The target is the protein with UniProt accession B0R6T4.

Target sequence: MARFGVDEAGKGPVLGSMFAAAVAGDPAAVPDGVADSKRLSADRRAELDDRVRASMRVGVAEVPVDRIDDPETDMNTLTVAAQADALGRVVADGMAGYVDAGDVNEQRFGRRVANRVAADVAVTAEHGADDEYDLVAAASIVAKVARDAHVDALAAAFDADIGSGYPSDSTTREFLAAYVREHGELPECARASWQTSRDALGAAEQSALDEF

Starting antibody Fv, with heavy (HC) and light (LC) chains each numbered sequentially: VH: EVQLVESGGGLVKPGGSLRLSCAASGFTFSNAWMSWVRQAPGKGLEWVGRIKSKTDGGTTDYAAPVQGRFTISRDDSKNTLYLQMNSLKTEDTAVYYCTTDYGDYEWYFDLWGQGTLVTVSS VL: DVQMTQSPSSLSASVGDRVTITCRASQSISSYLSWYQQRPGKAPNLLIYDASSLESGVPSRFSGSGSGTDFTLTISTLQPEDFATYYCQQSYSTPLTFGQGTKVEIK

Computed backbone of the complex, before any changes:
């Protein structure tokens, strides 16, 4: 009996895209080991991602920085849209499944996701769904692997250690500060609407004024 | 069984040094980002610092009050996190917890040890 | 640094009451907010992550809401085991910071 699970990764970083992933198929075909996704190495996650893609249908949606910085939307709305986009790539009419709820009101979040999917699907949204449902845990792995690959590609593009891309990562903040100091602007991969980005610009402006 | 167990707390005079240990079991310690959080008697929680997994660079960050005096390190072969505390002050008196924010970059603390008491007093 | 302010500092309530605790950040932290419960003499336990997601094993009477600067923890029907101190914590940027705590006491 085919079902689906949906999750996202990269909602909070200051650098790079957010990703949503949907996994569809027989729950019995989900590879062993997906339930411990929080405790997996990057290499182990990549191995499980390969196995999930080999045995299941997979959809991935990317939300790039320019969408994230658009003042006409917010992260909750973008999460709904990303999950719905990923889900729409893998479902057919009559399918049912679980999504990890990105909003306090689980029922509302589920309805918003379902309303954006063209197929007639039954969406149940729950907090912590990746801990309870193997298909959602598999989607979490796929989303995290997509995010990891994206961060690796950014680091390669800038020929720099950019860290994890999260505001709490000092390597990420050091990258931002150095880039702004050298170029006078944020790197394209930085979410300009994040406080971390505004702080990097402010610090560089103050340093320039102090030199005068 | 998944657990973190702190040790090494005790009484020390101001200006002294102390090394805390945190033994981890039941999970892949080498993948985890580890933190120290402290709580002064009758007071709230205060983040002390963290260390990333070696895969993610092995780097550390510290809260301002302890910067330059405290050093976090890890020994993945022994599944052990350390906190070296130097130039101790009376305001460092607290229960010290080791915690993990286990590799998902979301920085919440889903596993805590039982804590070890450090008392800095004349 | 992001400063977290909890309200109230303490409250008295009876078993069965609805309890609401608020947390305000000094700047937007998006949804990077977690809630912890600490019973006397024990280590904290994670209740809520990402502002509204329940940690595995946490009873459904606990719920979290909010984004940006204003966040709420609600206990819909207070149970005897819920008498504890509750902390919010932001994970948006270092230093990671906690609210000062809210003690929930039996009336």
């Amino acid at each position: 009996m085919a079902r689906f699970g949906v999750d996202e990764a990269g909602k909070g970083p200051v650098l790079g895209s957010m990703f949503a992933a949907a996994v569809a198929g027989d729950p019995a075909a989900v590879p062993d080991g997906v339930a411990d996704s929080k405790r997996l190495s990057a290499d182990r996650r990549a191995e499980l991602d390969d196995r999930v893609r080999a045995s299941m249908r997979v959809g991935v949606a990317e939300v790039p920085v320019d969408r994230i910085d658009d003042p006409e939307t917010d992260m909750n709305t973008l999460t709904v849209a990303a999950q719905a986009d990923a889900l729409g790539r893998v479902v057919a009419d009559g399918m049912a499944g679980y999504v990890d709820a990105g909003d306090v009101n689980e029922q509302r979040f589920g309805r918003r996701v379902a309303n954006r999917v063209a197929a007639d699907v039954a969406v149940t949204a729950e907090h912590g769904a990746d801990d309870e449902y193997d298909l959602v845990a598999a989607a979490s792995i796929v989303a995290k692997v997509a995010r990891d690959a994206h961060v690796d590609a950014l680091a390669a593009a800038f020929d720099a250690d950019i860290g994890s891309g999260y505001p709490s990562d000092s390597t990420t903040r050091e990258f931002l500060a150095a880039y702004v100091r050298e170029h006078g602007e944020l790197p394209e991969c930085a979410r300009a609407s994040w406080q971390t980005s505004r702080d990097a610009l402010g610090a560089a402006e103050q340093s320039a004024l102090d030199e005068f | 069984e998944v657990q973190l167990v702190e040790s090494g707390g005790g009484l020390v005079k101001p200006g002294g040094s102390l090394r805390l240990s945190c033994a981890a079991s039941g999970f892949t310690f080498s993948n985890a980002w580890m933190s120290w959080v402290r709580q002064a008697p009758g007071k709230g929680l205060e983040w002390v610092g963290r260390i990333k997994s070696k895969t993610d660079g092995g780097t550390t960050d510290y809260a301002a009050p302890v910067q330059g005096r405290f050093t976090i390190s890890r020994d993945d072969s022994k599944n052990t996190l350390y906190l070296q505390m130097n130039s101790l002050k009376t305001e460092d008196t607290a229960v010290y917890y080791c915690t993990t924010d286990y590799g998902d970059y979301e920085w919440y603390f889903d596993l805590w040890g039982q804590g070890t008491l450090v008392t800095v007093s004349s | 640094d992001v400063q977290m302010t909890q309200s109230p500092s303490s409250l008295s309530a009876s078993v069965g009451d609805r309890v609401t605790i608020t947390c305000r950040a000094s700047q937007s932290i998006s949804s990077y907010l977690s809630w912890y419960q600490q019973r006397p003499g024990k280590a904290p336990n994670l209740l809520i992550y990402d502002a509204s997601s329940l940690e595995s094993g946490v009873p459904s009477r606990f719920s979290g809401s909010g984004s940006g600067t204003d966040f709420t923890l609600t206990i819909s029907t207070l149970q005897p085991e819920d008498f504890a101190t509750y902390y919010c914590q932001q994970s948006y940027s270092t230093p990671l910071t906690f609210g000062q705590g809210t003690k929930v006491e039996i009336k």

All structures and effects on binding here are a prediction model's estimates, presumably reasonable but not measured.

## Mutant 1: HC 55 and 105

With HC p.Thr55Tyr and HC p.Tyr105Glu, the mutant ranks far higher than the start and becomes the working design. The starting antibody has no reliable placement on the target, whereas this one does. In CDR-H2, HC Tyr55 lies against target Lys11, Gly12, Met75 and Trp194, a patch well suited to an aromatic ring. In CDR-H3, HC Glu105 forms a salt bridge with target Arg112. Either mutation, or both, could account for the gain.

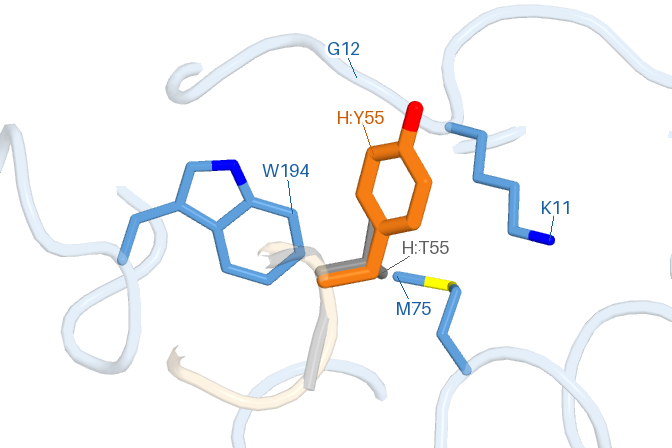
HC p.Thr55Tyr, with the old binder overlaid on the new pose, shows the old side chain in gray, the new in orange, and target Lys11, Gly12, Met75 and Trp194 in blue. The close-ups each come from a single predicted structure, whose polar contacts are dashed; the text counts only contacts that most of the models share.

## Mutant 2: HC 102

HC p.Tyr102Trp leaves predicted affinity about level and is not kept. The CDR-H3 tyrosine hydrogen-bonds to target Asp103 and Arg112, and rests against both and target Arg108. Tryptophan extends that packing to target Asn105 but trades the hydrogen bonds for a backbone one with target Asn76. HC Glu105 and Glu106 also lose their salt bridges, so the added surface may simply offset the polar losses.

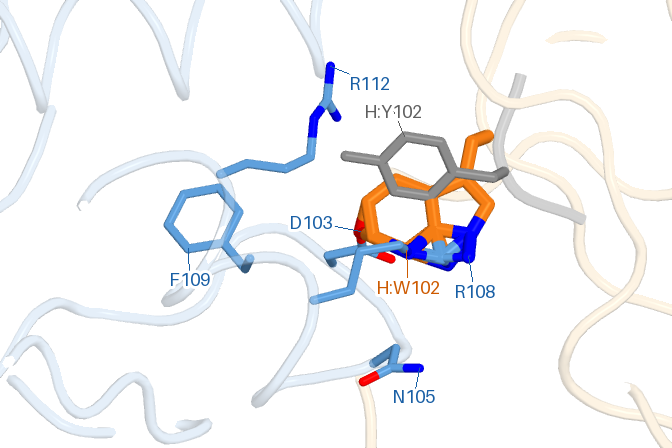
HC p.Tyr102Trp is shown with target Asp103, Asn105, Arg108, Phe109 and Arg112.

## Mutant 3: HC 31, 103, 107 and LC 91

Combining HC p.Asn31Asp, HC p.Gly103Arg, HC p.Trp107Tyr and LC p.Ser91Ala makes predicted affinity fall sharply, so the working design stands. Of the replaced residues, only HC Asn31 in CDR-H1 has steady contacts, hydrogen-bonding to target Lys11 and, through the backbone, to target Asn76. The mutant cannot be placed with confidence, and no single mutation can be blamed.

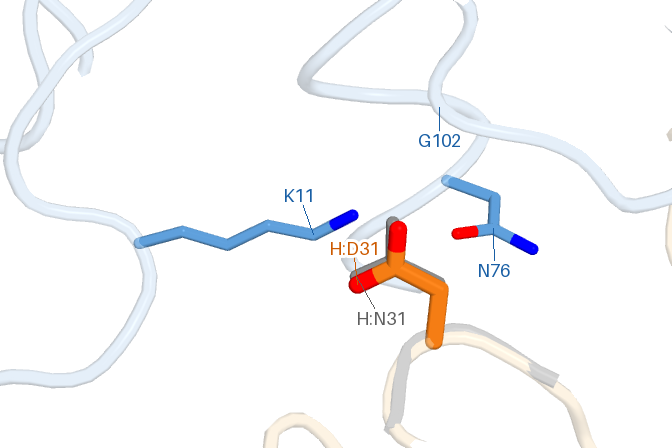
HC p.Asn31Asp is shown with target Lys11, Asn76 and Gly102.

## Mutant 4: HC 31, 103 and LC 91

The set of HC p.Asn31Asp, HC p.Gly103Arg and LC p.Ser91Ala ranks far lower than the working design and is dropped. Its pose is again uncertain, leaving no new contacts to interpret. The fall evidently does not require the mutation at HC 107.

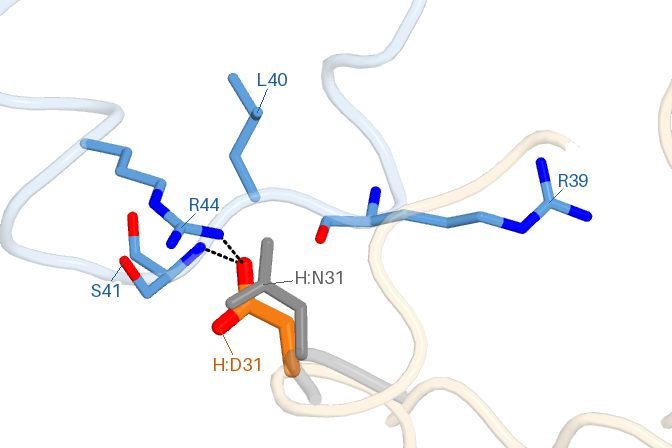
HC p.Asn31Asp, with the old binder overlaid on the new pose, appears beside target Arg39, Leu40, Ser41 and Arg44.

## Mutant 5: HC 103, 107 and 111

With HC p.Gly103Arg, HC p.Trp107Tyr and HC p.Leu111Tyr, all in CDR-H3, predicted affinity rises, and all three enter the working design. Where glycine had no steady partner, HC Arg103 forms a salt bridge with target Asp74 and a backbone hydrogen bond with target Arg112. HC Leu111 only grazed target Val104, while the larger, polar tyrosine sits against it and hydrogen-bonds to target Asn105. HC 107 makes no lasting contact before or after.

Elsewhere, HC Asp104 replaces HC Glu105 as the partner of target Arg112, LC Glu55 pairs with target Arg108, and HC Glu106 loses its bridge to target Arg111. HC 103 and 111 are the likeliest contributors, though neither is isolated.

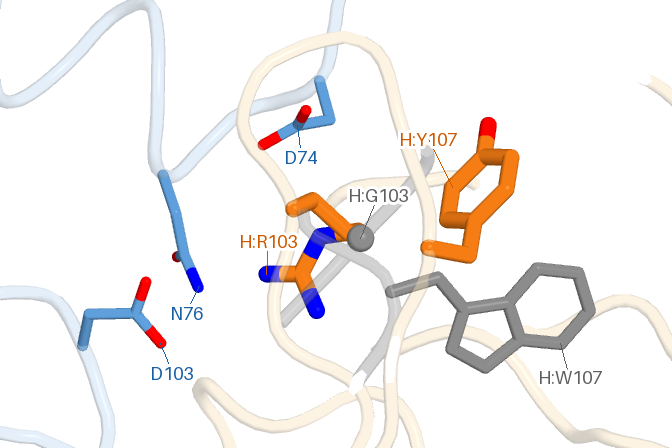
HC p.Gly103Arg and HC p.Trp107Tyr are shown with target Asp74, Asn76 and Asp103.

## Mutant 6: HC 55

HC p.Tyr55Trp ranks far lower and is set aside. Tyrosine fits against target Lys11, Gly12, Met75 and Trp194, but with tryptophan the antibody has no dependable pose. The bulkier double ring may not fit this patch, which suggests that being aromatic is not enough.

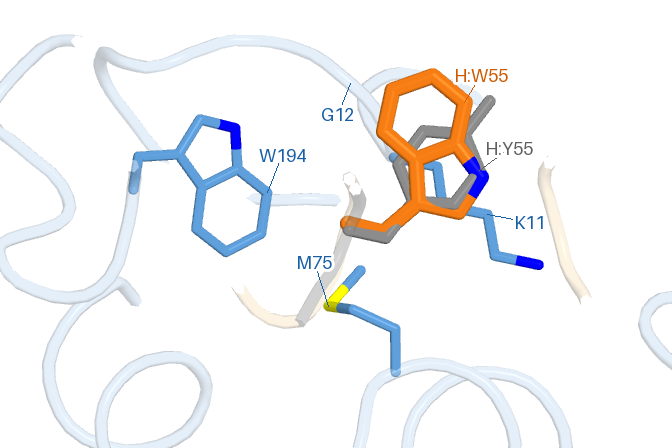
HC p.Tyr55Trp is shown with target Lys11, Gly12, Met75 and Trp194.

## Mutant 7: HC 31, 102 and LC 32

Under HC p.Asn31Asp, HC p.Tyr102Trp and LC p.Tyr32Ala, predicted affinity falls steeply, and none is kept. Beforehand, HC Asn31 engages target Lys11, Asn76 and Gly102, HC Tyr102 leans on target Arg108, and LC Tyr32 in CDR-L1 has no steady contact. The new placement is too uncertain to show which change matters.

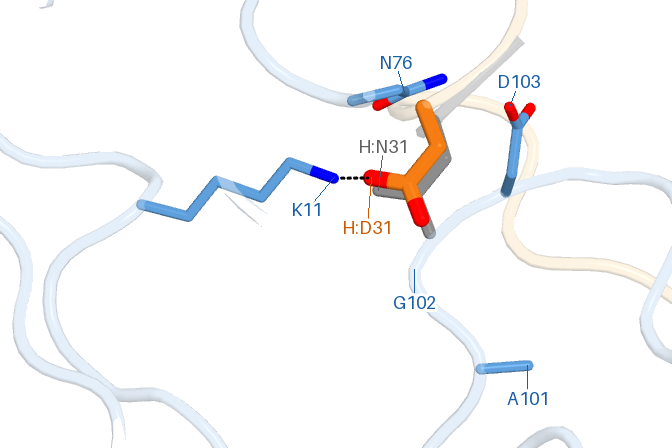
HC p.Asn31Asp is shown with target Lys11, Asn76, Ala101, Gly102 and Asp103.

## Mutant 8: HC 31

On its own, HC p.Asn31Asp ranks about the same, and the working design keeps asparagine. Aspartate turns the hydrogen bond with target Lys11 into a salt bridge but gives up target Asn76 and Gly102. Other contacts shift both ways, apparently making an even trade. This mutation alone therefore seems unlikely to explain the earlier falls, although it could still hurt in combination.

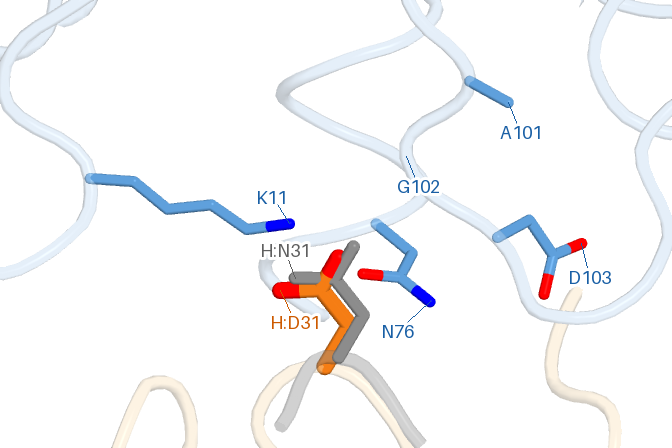
HC p.Asn31Asp appears beside target Lys11, Asn76, Ala101, Gly102 and Asp103.

## Mutant 9: HC 103

HC p.Arg103Tyr ranks higher and is carried forward. Tyrosine still lies against target Asp74, and a hydrogen bond to target Asn76 replaces arginine's salt bridge and backbone bond. HC Tyr102 also gains packing against target Arg112. The rise comes despite LC Glu55 losing its salt bridge and HC Asp104 approaching the like-charged target Asp74, so shape and hydrogen bonding may matter more than charge at HC 103.

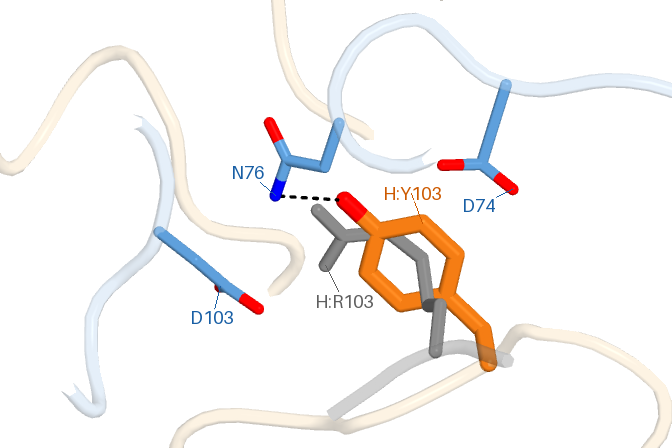
HC p.Arg103Tyr is shown with target Asp74, Asn76 and Asp103.

## Mutant 10: HC 102

When HC p.Tyr102Trp is made beside HC Tyr103, predicted affinity falls a long way, so tyrosine stays. The original ring lies along target Arg108 and Arg112 and hydrogen-bonds to the latter. Tryptophan instead engages target Asp74, while HC Tyr103 moves from that residue to target Arg108. HC Val2 and Thr100 also lose target Val104. The same mutation is neutral in mutant 2, so its cost probably depends on the surrounding loop.

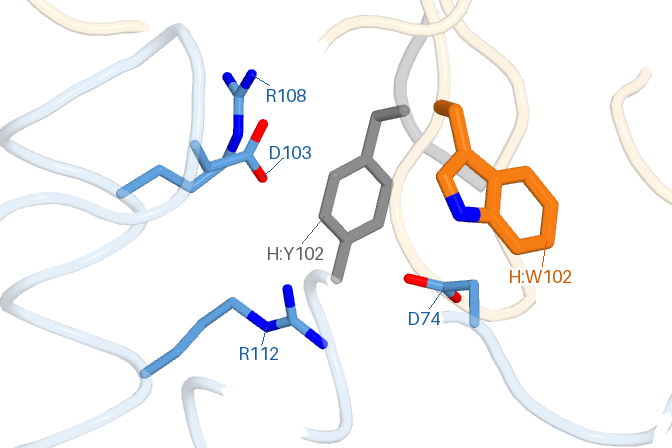
HC p.Tyr102Trp is shown with target Asp74, Asp103, Arg108 and Arg112.

## Mutant 11: HC 31, 103 and LC 91

Together, HC p.Asn31Asp, HC p.Tyr103Arg and LC p.Ser91Ala rank far lower and are discarded. HC Asp31 and Arg103 form salt bridges with target Lys11 and Asp74 respectively, but the tyrosine's bond to target Asn76 goes, as does the packing of HC Val2 and Thr100 against target Val104. Reversing mutant 9 probably explains part of the fall. LC 91 in CDR-L3 has no stable contact in either form, so any effect there is presumably indirect.

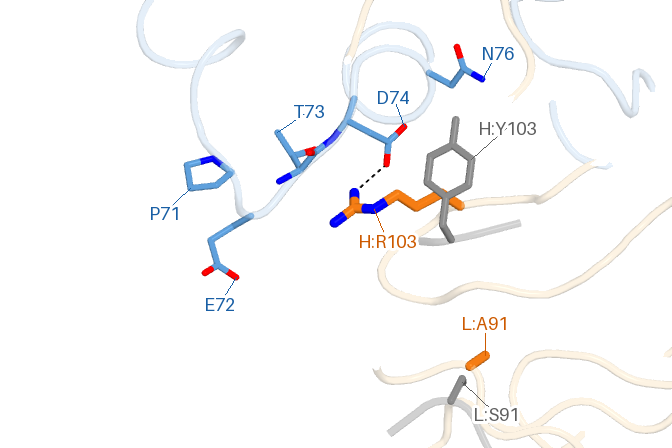
HC p.Tyr103Arg and LC p.Ser91Ala are shown with target Pro71, Glu72, Thr73, Asp74 and Asn76.

## Mutant 12: LC 92

With LC p.Tyr92Asn, predicted affinity rises, and the mutant becomes the working design. Neither residue at this CDR-L3 position steadily touches the target, so the contacts do not explain the gain.

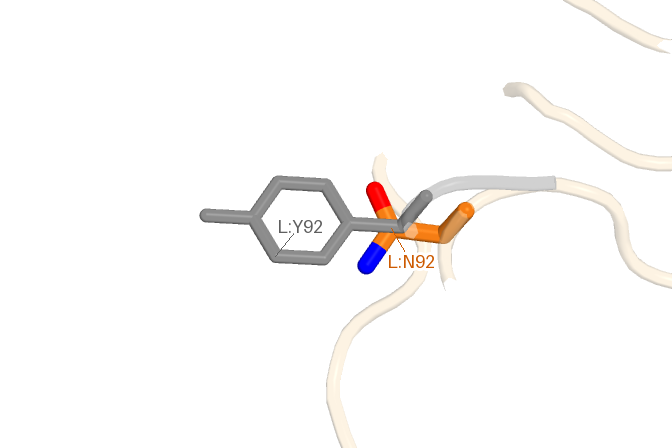
LC p.Tyr92Asn is shown with no target residue near enough to draw.

## Mutant 13: HC 26 and 55

The pair HC p.Gly26Phe and HC p.Tyr55Met ranks far lower and is not adopted. In CDR-H1, phenylalanine only brushes target His127, as glycine did. HC Met55 keeps target Lys11, Met75 and Trp194 but misses target Gly12, and LC Ser56 loses its hydrogen bond to target Gln107. A flexible chain may fill the patch less well than a flat ring, though HC Phe26 could also be responsible.

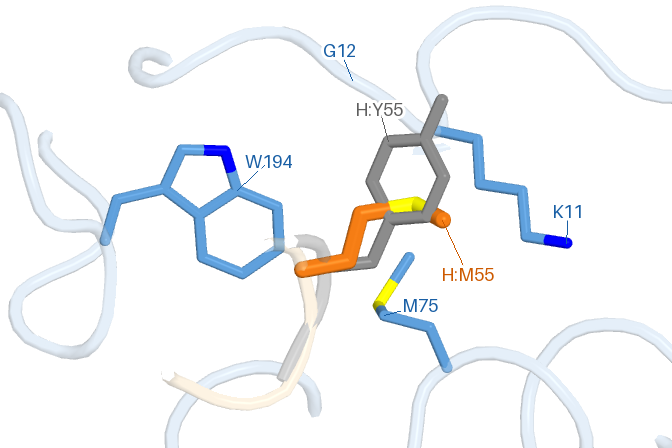
HC p.Tyr55Met is shown with target Lys11, Gly12, Met75 and Trp194.

## Mutant 14: HC 100

HC p.Thr100Tyr brings a large fall in predicted affinity, leaving the working design unchanged. The compact CDR-H3 threonine nestles against target Val104, while the tyrosine mutant has no trustworthy pose. Crowding is a plausible cause.

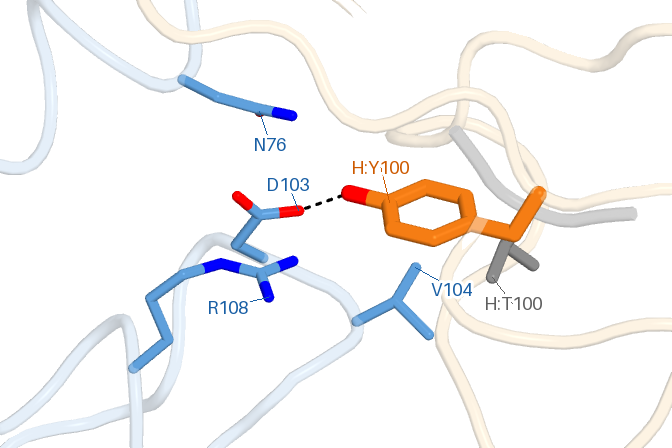
HC p.Thr100Tyr is shown with target Asn76, Asp103, Val104 and Arg108.

## The resulting design

Mutant 12 is the best overall and ranks far higher than the start, with a confidently predicted interface. It carries HC p.Thr55Tyr, p.Gly103Tyr, p.Tyr105Glu, p.Trp107Tyr and p.Leu111Tyr, plus LC p.Tyr92Asn.

Final sequence: VH: EVQLVESGGGLVKPGGSLRLSCAASGFTFSNAWMSWVRQAPGKGLEWVGRIKSKYDGGTTDYAAPVQGRFTISRDDSKNTLYLQMNSLKTEDTAVYYCTTDYYDEEYYFDYWGQGTLVTVSS VL: DVQMTQSPSSLSASVGDRVTITCRASQSISSYLSWYQQRPGKAPNLLIYDASSLESGVPSRFSGSGSGTDFTLTISTLQPEDFATYYCQQSNSTPLTFGQGTKVEIK

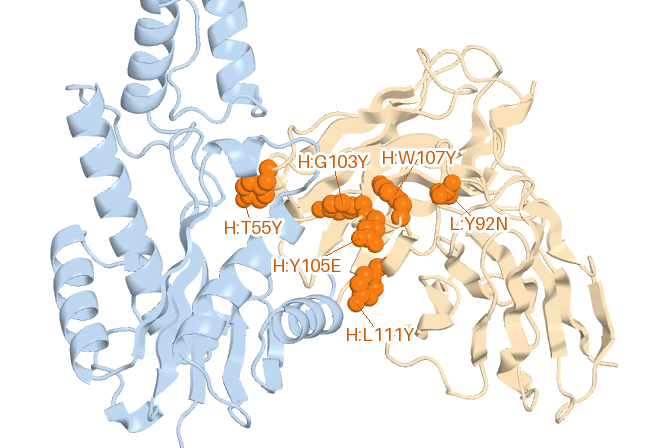
The whole final complex has the target in pale blue, the binder in pale orange and side chains that differ from the start as orange spheres.

The predictions favor an interface led by heavy-chain tyrosines: HC 55 on target Lys11, Gly12, Met75 and Trp194, HC 102 along target Arg108 and Arg112, and HC 103 at target Asp74 and Asn76. They also favor keeping target Val104 enclosed by HC Val2, Phe27, Thr100 and Tyr111.

Around this packing, HC Asp104 and Asp110 supply acidic partners for target Arg112 and Arg108, and HC 31 can meet target Lys11 with asparagine or, as a lone change, aspartate. LC Tyr49, Glu55 and Ser56 add hydrogen bonds, and asparagine is preferred to tyrosine at LC 92 for reasons that remain unclear.

The predictions argue against tryptophan at HC 55, tryptophan at HC 102 in the final loop, and tyrosine at HC 100. HC Phe26, HC Met55, LC Ala32 and LC Ala91 are suspect, but appear only in combinations. An added salt bridge does not reliably raise predicted affinity on this target, so preserving the packing comes first.